Designing a minibinder against Streptomyces galbus adenine phosphoribosyltransferase

Target sequence: MTELANIPELLASRIRDVADYPEPGVMFKDITPLLADPVAFTALTDTLAAGRRRHPRTKVVGLEARGFILGAPVAVRAGLGFIPVRKAGKLPGATLSQAYDLEYGSAEIEVHAEDLAAGDRVLIVDDVLATGGTAEAAIQLIRRAGAEVCGLAVLMELGFLGGRARLEPILDGAPLEALLQV

Starting minibinder sequence: KEIIIIGIPGFDYSPVYVNPERDNRHFEFEFKGPVDDPEFRKALRELVKAETEEEEDKALRKFNEIFERYR

Computed backbone of the complex, before any changes:
């Protein structure tokens, strides 16, 4: 048995807290040391790629932009294709888009219309679950494309923001996995 | 109040703002500009210093203006 038996502790030890950066009163949580450590990054990738038999997957969706960094290795490790979901206006060709509200303003995400179809079962990957707004919009977008959402996997959950409670009813039994709780 | 930025310096990051004194009011932004952008840094200083809802709202609207520029 390897020292990797406690994956959350390994991953947390590789996230660097930089106090008062870039300004006094701000905490910067820098995930670069985790990405740069092949042991930690492999452990993260393997853990997020781990499947559940009741939730088979055909595609990985990564949410712009750090979900691309985490989602692409997960897709490769799981033997699946990778599809970016990104801010509207950045993809060429025919797209589907989904708007959602922010505290101040709104945002819109999109995916190539032909990248998802009936029969696809999507694992959504991102680095952080905060309020759940972006993930909710991604779930709606994937379903409107005709695909199913079979899971959501993130590195870090900010539990006090209630994103899990927001998302679990709409995930309809698909698992929501977070490796770190903050 | 807490101002947390999560991400990769020089690449992409999400400022998250939480104010426990105002019912855990929170924001999440996605910002692709440089972390040392003077307007971004000024908006952060204004948010750190904000003591009223009006000051907080002003600083947060400034963030939105900056983020729109970098979308």
């Amino acid at each position: 048995m390897t020292e990797l038996a406690n994956i959350p502790e390994l991953l947390a030890s590789r996230i660097r807290d930089v106090a008062d950066y870039p300004e006094p009163g701000v905490m910067f949580k820098d995930i670069t040391p985790l990405l740069a450590d092949p042991v930690a990054f492999t452990a993260l990738t393997d853990t997020l790629a781990a499947g559940r038999r009741r939730h088979p997957r055909t595609k990985v969706v990564g949410l712009e932009a750090r979900g691309f960094i985490l989602g692409a290795p997960v897709a490769v490790r799981a033997g699946l294709g990778f599809i970016p979901v990104r801010k509207a206006g950045k993809l060429p060709g025919a797209t589907l888009s989904q708007a959602y509200d922010l505290e101040y303003g709104s945002a819109e995400i999109e995916v190539h219309a032909e990248d998802l179809a009936a029969g696809d079962r999507v694992l959504i990957v991102d680095d952080v679950l905060a309020t759940g707004g972006t993930a909710e919009a991604a779930i709606q977008l994937i379903r409107r494309a005709g695909a199913e959402v079979c899971g959501l996997a993130v590195l870090m959950e900010l539990g006090f923001l209630g994103g899990r409670a927001r998302l679990e009813p709409i995930l309809d039994g698909a698992p929501l996995e977070a490796l770190l709780q903050v | 109040k807490e101002i947390i930025i999560i991400g990769i310096p020089g690449f992409d990051y999400s400022p998250v703002y939480v104010n426990p004194e105002r019912d855990n009011r929170h924001f999440e932004f996605e910002f692709k500009g440089p972390v040392d952008d003077p307007e971004f840094r000024k908006a952060l200083r204004e948010l750190v210093k904000a003591e009223t809802e009006e000051e907080e709202d002003k600083a947060l609207r400034k963030f939105n203006e900056i983020f729109e520029r970098y979308r």

The site combines a strand, a loop and several neighboring patches. The binder's first strand pairs through backbone hydrogen bonds with target Met27, Lys29 and Ile31, and its first helix lies against the target loop from Pro22 to Val26. Other binder residues reach target Arg66, Tyr104 and the hydrophobic group of Leu158, Phe160 and Leu161.

All structures here, and all gains, losses and ties in binding, are computed rather than measured. Each variant is built on the running best and compared with it, and edits always name binder residues.

Variant 1. Ile4Asp replaces a first-strand residue resting against target Lys29, and Leu60Ile replaces a second-helix residue touching target Tyr104. The variant is predicted to bind far more weakly, and no reliable bound arrangement emerges. Aspartate is a poor strand former and isoleucine suits a helix less well than leucine, so either edit could disturb the binder's structure.

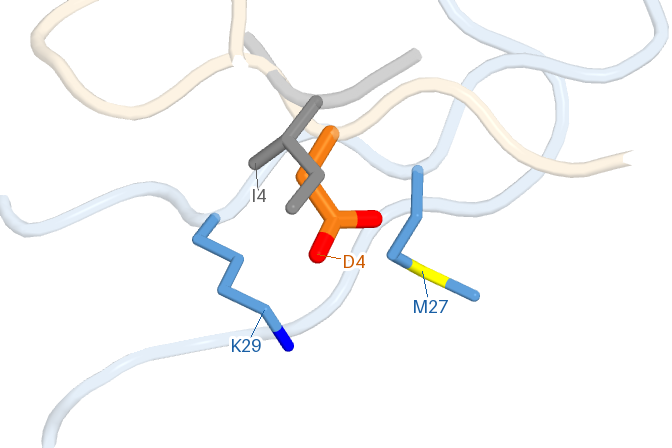
Ile4Asp beside target Met27 and Lys29, with the old side chain in gray, the new one in orange and target residues in blue, as in all close-ups. Only one of the repeated predictions is pictured each time, with dashes for its possible hydrogen bonds; the description keeps to bonds found in a majority of the models.

Variant 2. Val16Phe alters a second-strand contact with target Leu158, while Asp57Met removes a second-helix hydrogen bond donor's partner for target Tyr104, the aspartate carboxylate. Computed binding goes down. Phe16 makes no lasting contact with the target, and Met57 touches Tyr104 without the hydrogen bond. Either loss could explain the decline.

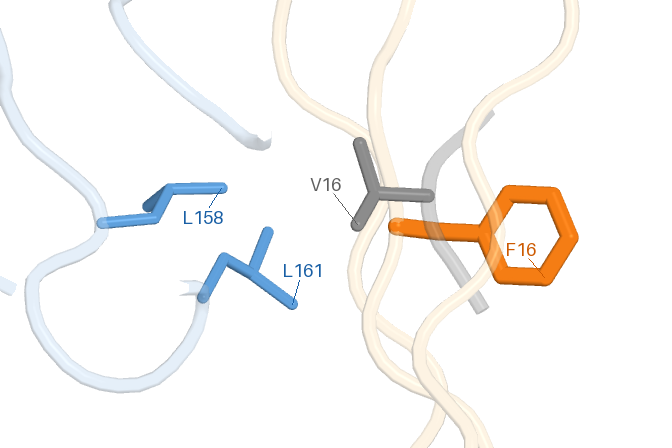
Val16Phe with target Leu158 and Leu161.

Variant 3. Ile5His changes a residue in the paired strand that touches target Val26 and Phe28, and Phe27Tyr changes a third-strand ring lying against target Glu103 and Tyr104. Predicted affinity decreases. Tyr27 retains its neighbors, and His5 keeps the backbone pairing and Phe28 but loses Val26. A polar ring probably suits this hydrophobic spot less well than isoleucine, although the variant does not separate the edits.

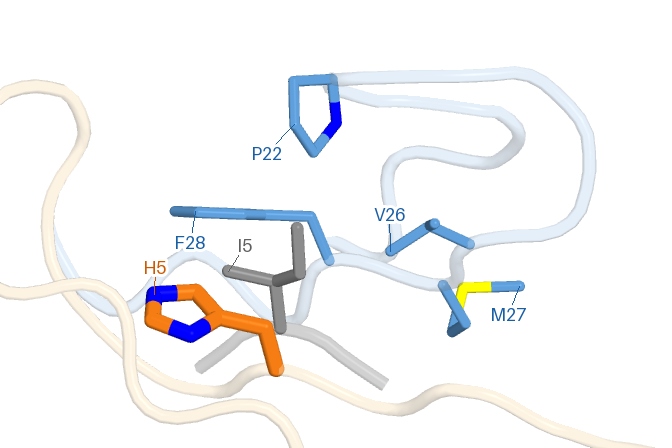
Ile5His with target Pro22, Val26, Met27 and Phe28.

Variant 4. Ser14Tyr replaces a second-strand serine hydrogen-bonded to target Arg66. It comes with Asn19Lys in the same strand and Phe67Ile in the second helix, where neither old residue holds a contact with the target. The combination is computed to be favorable and becomes the running best. Tyr14 meets target Phe28, Lys19 reaches target Phe160, and Ile67 stays off the interface. Binder Tyr13 also engages target Glu64, Ala65 and Arg66, while binder Asp12 loses its salt bridge to Arg66. Added burial of aromatic surface may explain the gain, but no single edit can be credited.

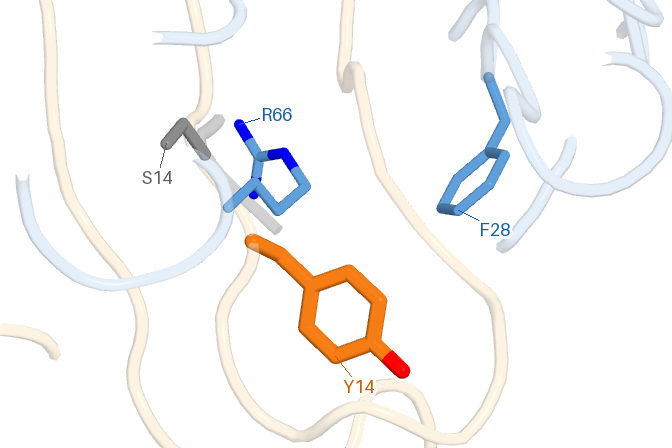
Ser14Tyr with target Phe28 and Arg66.

Variant 5. Arg45Met and Val48Met both fall in the first helix, where Arg45 forms a salt bridge with target Glu23 and Val48 touches target Gly25. This variant is predicted to bind more weakly. Met45 only grazes Glu23, and Met48 still meets Gly25. The cost could come from removing a positive charge near the glutamate or from placing a longer side chain against the loop.

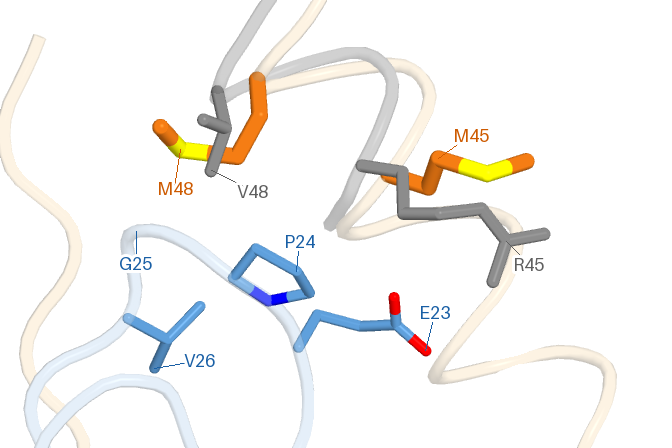
Val48Met and Arg45Met with target Glu23, Pro24, Gly25 and Val26.

Variant 6. Phe27Tyr, at the ring touching target Glu103 and Tyr104, is paired with Ile66Val, a second-helix position away from the interface. Computed binding is essentially unchanged, and the running best stands. Tyr27 keeps the same partners and Val66 gains none. This apparent tolerance points to Ile5His as the likelier liability in variant 3.

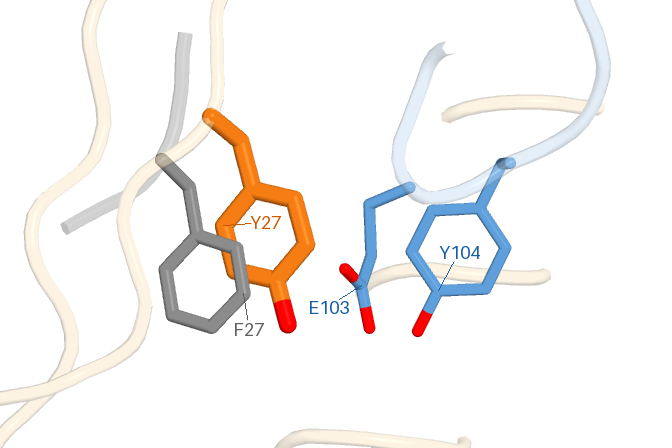
Phe27Tyr with target Glu103 and Tyr104.

Variant 7. Arg41Lys changes a first-helix residue that forms a salt bridge with target Glu23 and a hydrogen bond to the backbone of target Pro22. Predicted affinity holds about level, and the edit is not kept. Lys41 preserves the salt bridge but not the hydrogen bond, suggesting that the charge pair is the more important interaction.

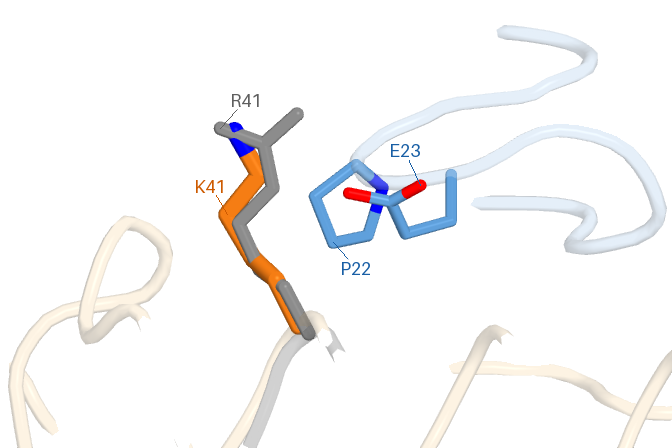
Arg41Lys with target Pro22 and Glu23.

Variant 8. Tyr13Asp replaces a loop residue that touches target Glu64 and Ala65 and hydrogen-bonds to target Glu64, Arg66 and Lys87. Computed binding goes up, making this the running best. Asp13 keeps the backbone hydrogen bond to Arg66, adds a salt bridge to it, and bonds to the backbone of Ala65. Binder Lys32 also pairs with target Glu64. The benefit probably comes from giving Arg66 an acidic partner, which it lost in variant 4.

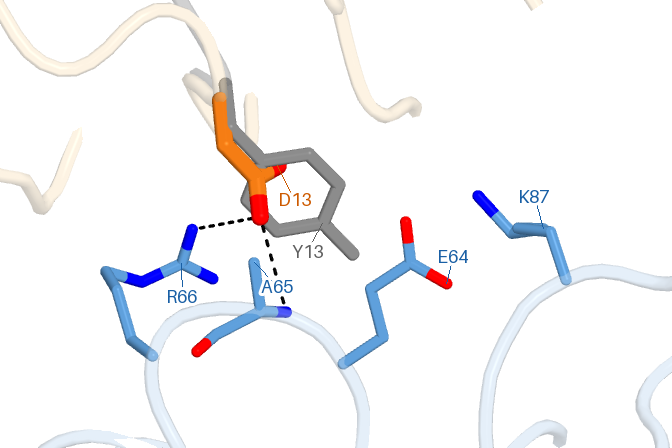
Tyr13Asp with target Glu64, Ala65, Arg66 and Lys87.

Variant 9. Phe27Tyr is now made alone, at the ring next to target Glu103 and Tyr104. The edit is computed to be neutral and is left behind. Tyrosine touches the same residues and its hydroxyl finds no hydrogen bond on the target, so the shared ring appears to do the work.

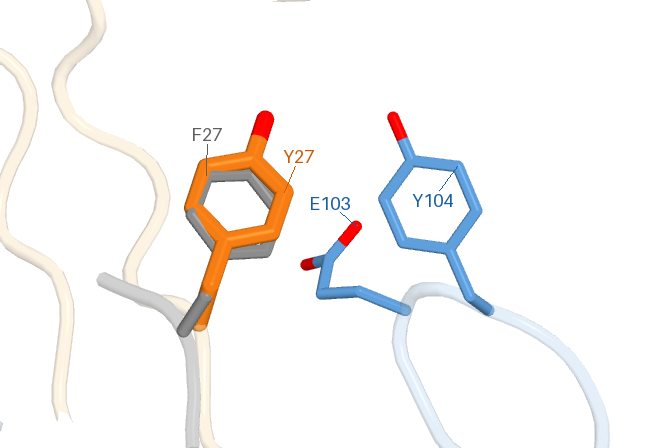
Phe27Tyr with target Glu103 and Tyr104.

Variant 10. Tyr14Phe removes the hydroxyl from the second-strand ring that lies against target Phe28. Predicted affinity decreases. Phe14 loses Phe28 and merely brushes target Arg66, and the salt bridge between binder Glu30 and target Lys87 disappears. The hydroxyl may help position the ring, but it has no identified hydrogen bond to the target that would explain this.

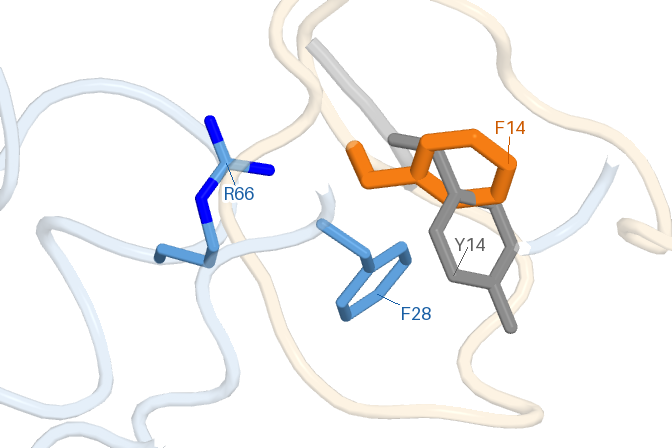
Tyr14Phe with target Phe28 and Arg66.

Variant 11. Arg41Tyr replaces the arginine that lies along target Pro22 and Glu23 and pairs with the latter's charge. Computed binding goes down sharply. Tyr41 still touches both residues but cannot form the salt bridge, and the bridge from binder Asp13 to target Arg66 is also lost. Since lysine is tolerated here, the position appears to need a positive charge.

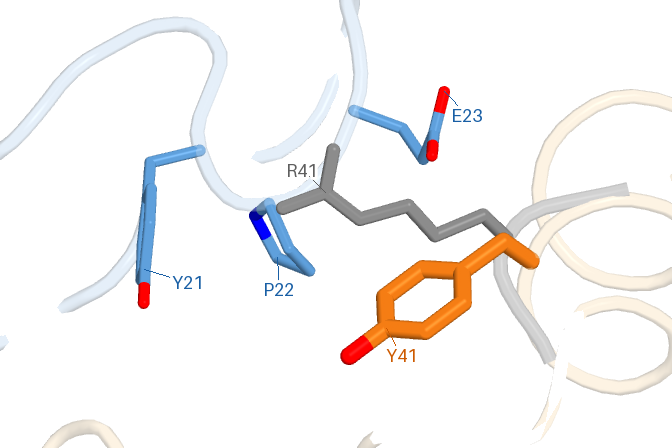
Arg41Tyr with target Tyr21, Pro22 and Glu23.

Variant 12. Ile5Val, Leu44Met and Asp57Asn are made together. Ile5 touches target Pro22, Val26 and Phe28, first-helix Leu44 touches target Pro22 and Glu23, and Asp57 only skims target Tyr104. The set is computed to be strongly unfavorable. Val5 keeps Phe28 as its only side-chain contact, Met44 trades Pro22 for Val26, and Asn57 hydrogen-bonds to Tyr104. The bridge from binder Asp13 to target Arg66 also breaks. Looser packing around the target loop is a plausible cause, echoing variant 3, though the edits are not separated.

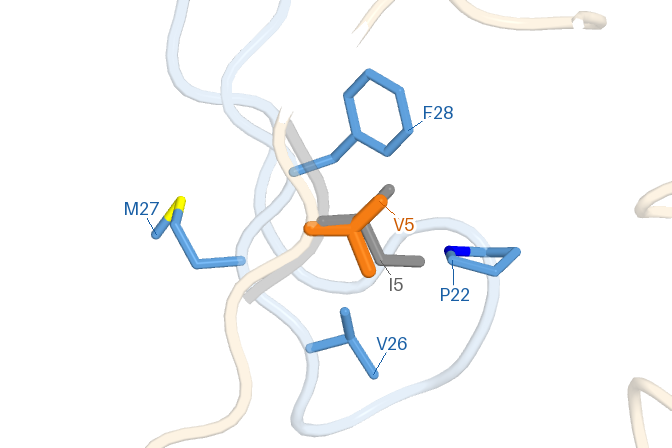
Ile5Val with target Pro22, Val26, Met27 and Phe28.

Variant 13. Tyr17Ile changes a second-strand residue touching target Val128, Ala130, Leu158 and Leu161, and Glu21Asp shortens a loop residue with no persistent target contact. The variant is predicted to bind more tightly and takes over as the running best. Ile17 gives up Val128 and Ala130 and sits among Leu158, Phe160 and Leu161, while Asp21 remains clear of the target. A branched hydrophobic side chain plausibly suits both the strand and this patch, although Glu21Asp may contribute.

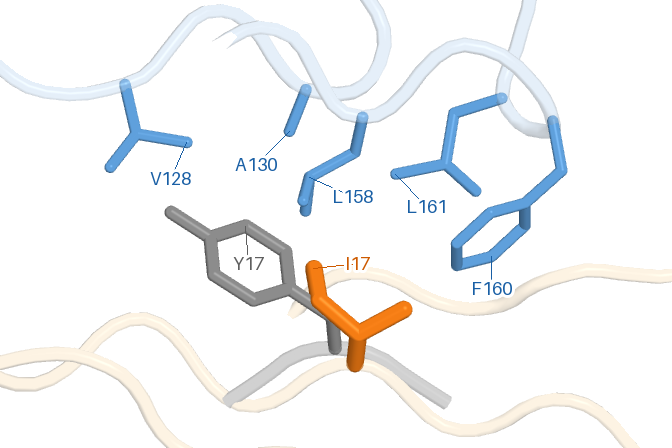
Tyr17Ile with target Val128, Ala130, Leu158, Phe160 and Leu161.

Variant 14. Ile6Pro replaces a first-strand residue touching target Lys29, Val128 and Leu158, and Leu44Tyr enlarges the helix residue against target Pro22, Glu23 and Val26. Predicted affinity decreases steeply, and the binder cannot be placed with any certainty. Proline lacks a backbone amide hydrogen and could distort the paired strand, while tyrosine could crowd the target loop. Either might be enough.

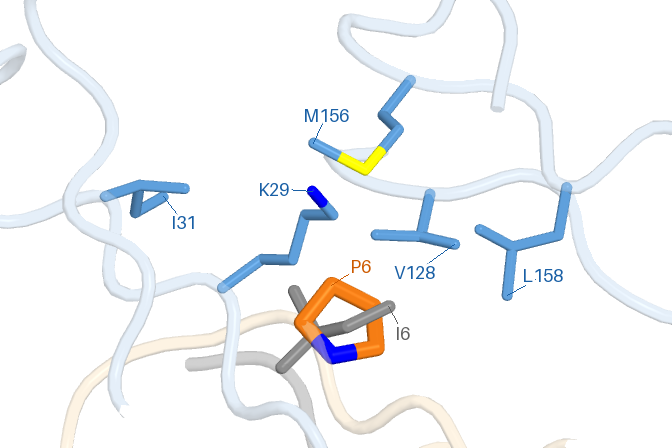
Ile6Pro with target Lys29, Ile31, Val128, Met156 and Leu158.

Variant 15. Pro15Lys replaces a second-strand proline that touches target Arg66. Computed binding goes up, and the edit is carried forward. The contacts do not explain the gain: Lys15 sits near the similarly charged Arg66, and salt bridges from binder Arg25 to target Glu103 and from binder Glu30 to target Lys87 are lost. Removing proline may let the strand adopt a more regular shape.

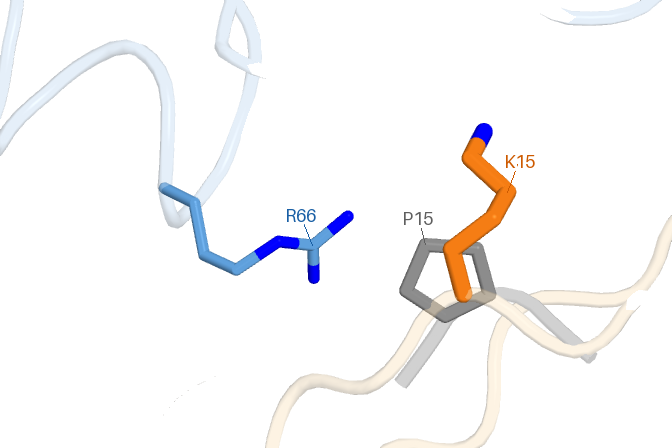
Pro15Lys with target Arg66.

Variant 16. Arg45Lys changes the first-helix arginine at position 45, which forms a salt bridge with target Glu23. Predicted affinity barely moves, so the running best is retained. Lys45 stays positive but makes only a glancing contact with Glu23. This bridge therefore seems dispensable, perhaps because binder Arg41 already pairs with the same glutamate.

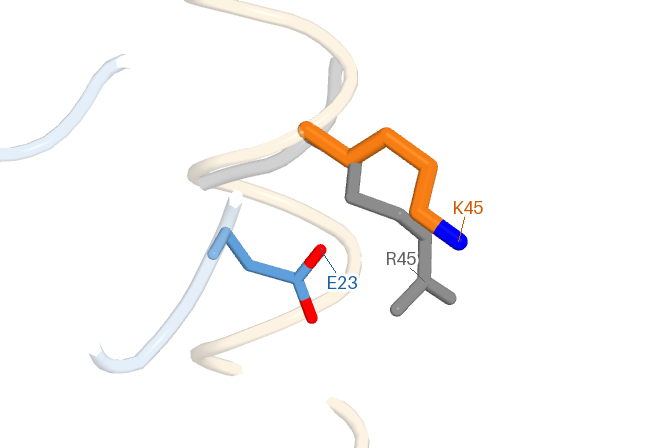
Arg45Lys with target Glu23.

The overall best is variant 15, which carries Tyr13Asp, Ser14Tyr, Pro15Lys, Tyr17Ile, Asn19Lys, Glu21Asp and Phe67Ile. It is predicted to bind far more tightly than the starting design, with a confidently modelled interface.

Final sequence: KEIIIIGIPGFDDYKVIVKPDRDNRHFEFEFKGPVDDPEFRKALRELVKAETEEEEDKALRKFNEIIERYR

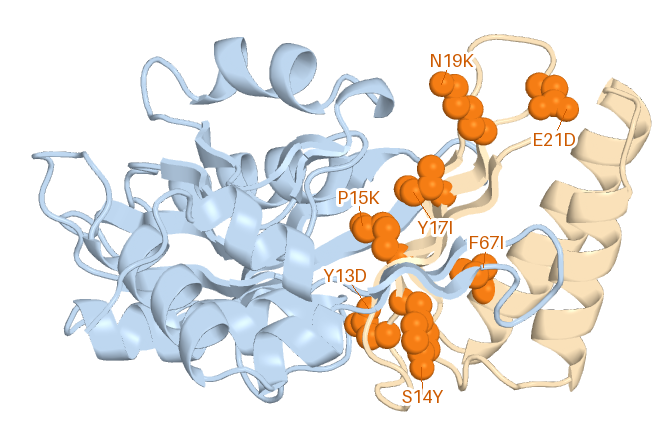
The final complex, with the target in pale blue, the binder in pale orange and side chains that differ from the start as orange spheres.

The predictions favor a binder whose first strand pairs with target Met27, Lys29 and Ile31 and keeps isoleucines at positions 4 to 6, although those positions are only tested alongside other edits. Binder position 41 needs a positive side chain, arginine or lysine, for target Glu23, and position 13 does better with aspartate than tyrosine beside target Arg66. Tyrosine is preferred to phenylalanine at binder position 14, against target Phe28, while either ring serves at position 27, against target Tyr104. Isoleucine at binder position 17 appears to suit target Leu158, Phe160 and Leu161, and lysine is favored over proline at position 15.

The clearest substitutions to avoid are an uncharged ring at binder position 41 and loss of the hydroxyl at position 14. With less certainty, the predictions also disfavor charge, proline or smaller side chains in the paired strand, and replacement of binder Leu44 where it meets the target loop.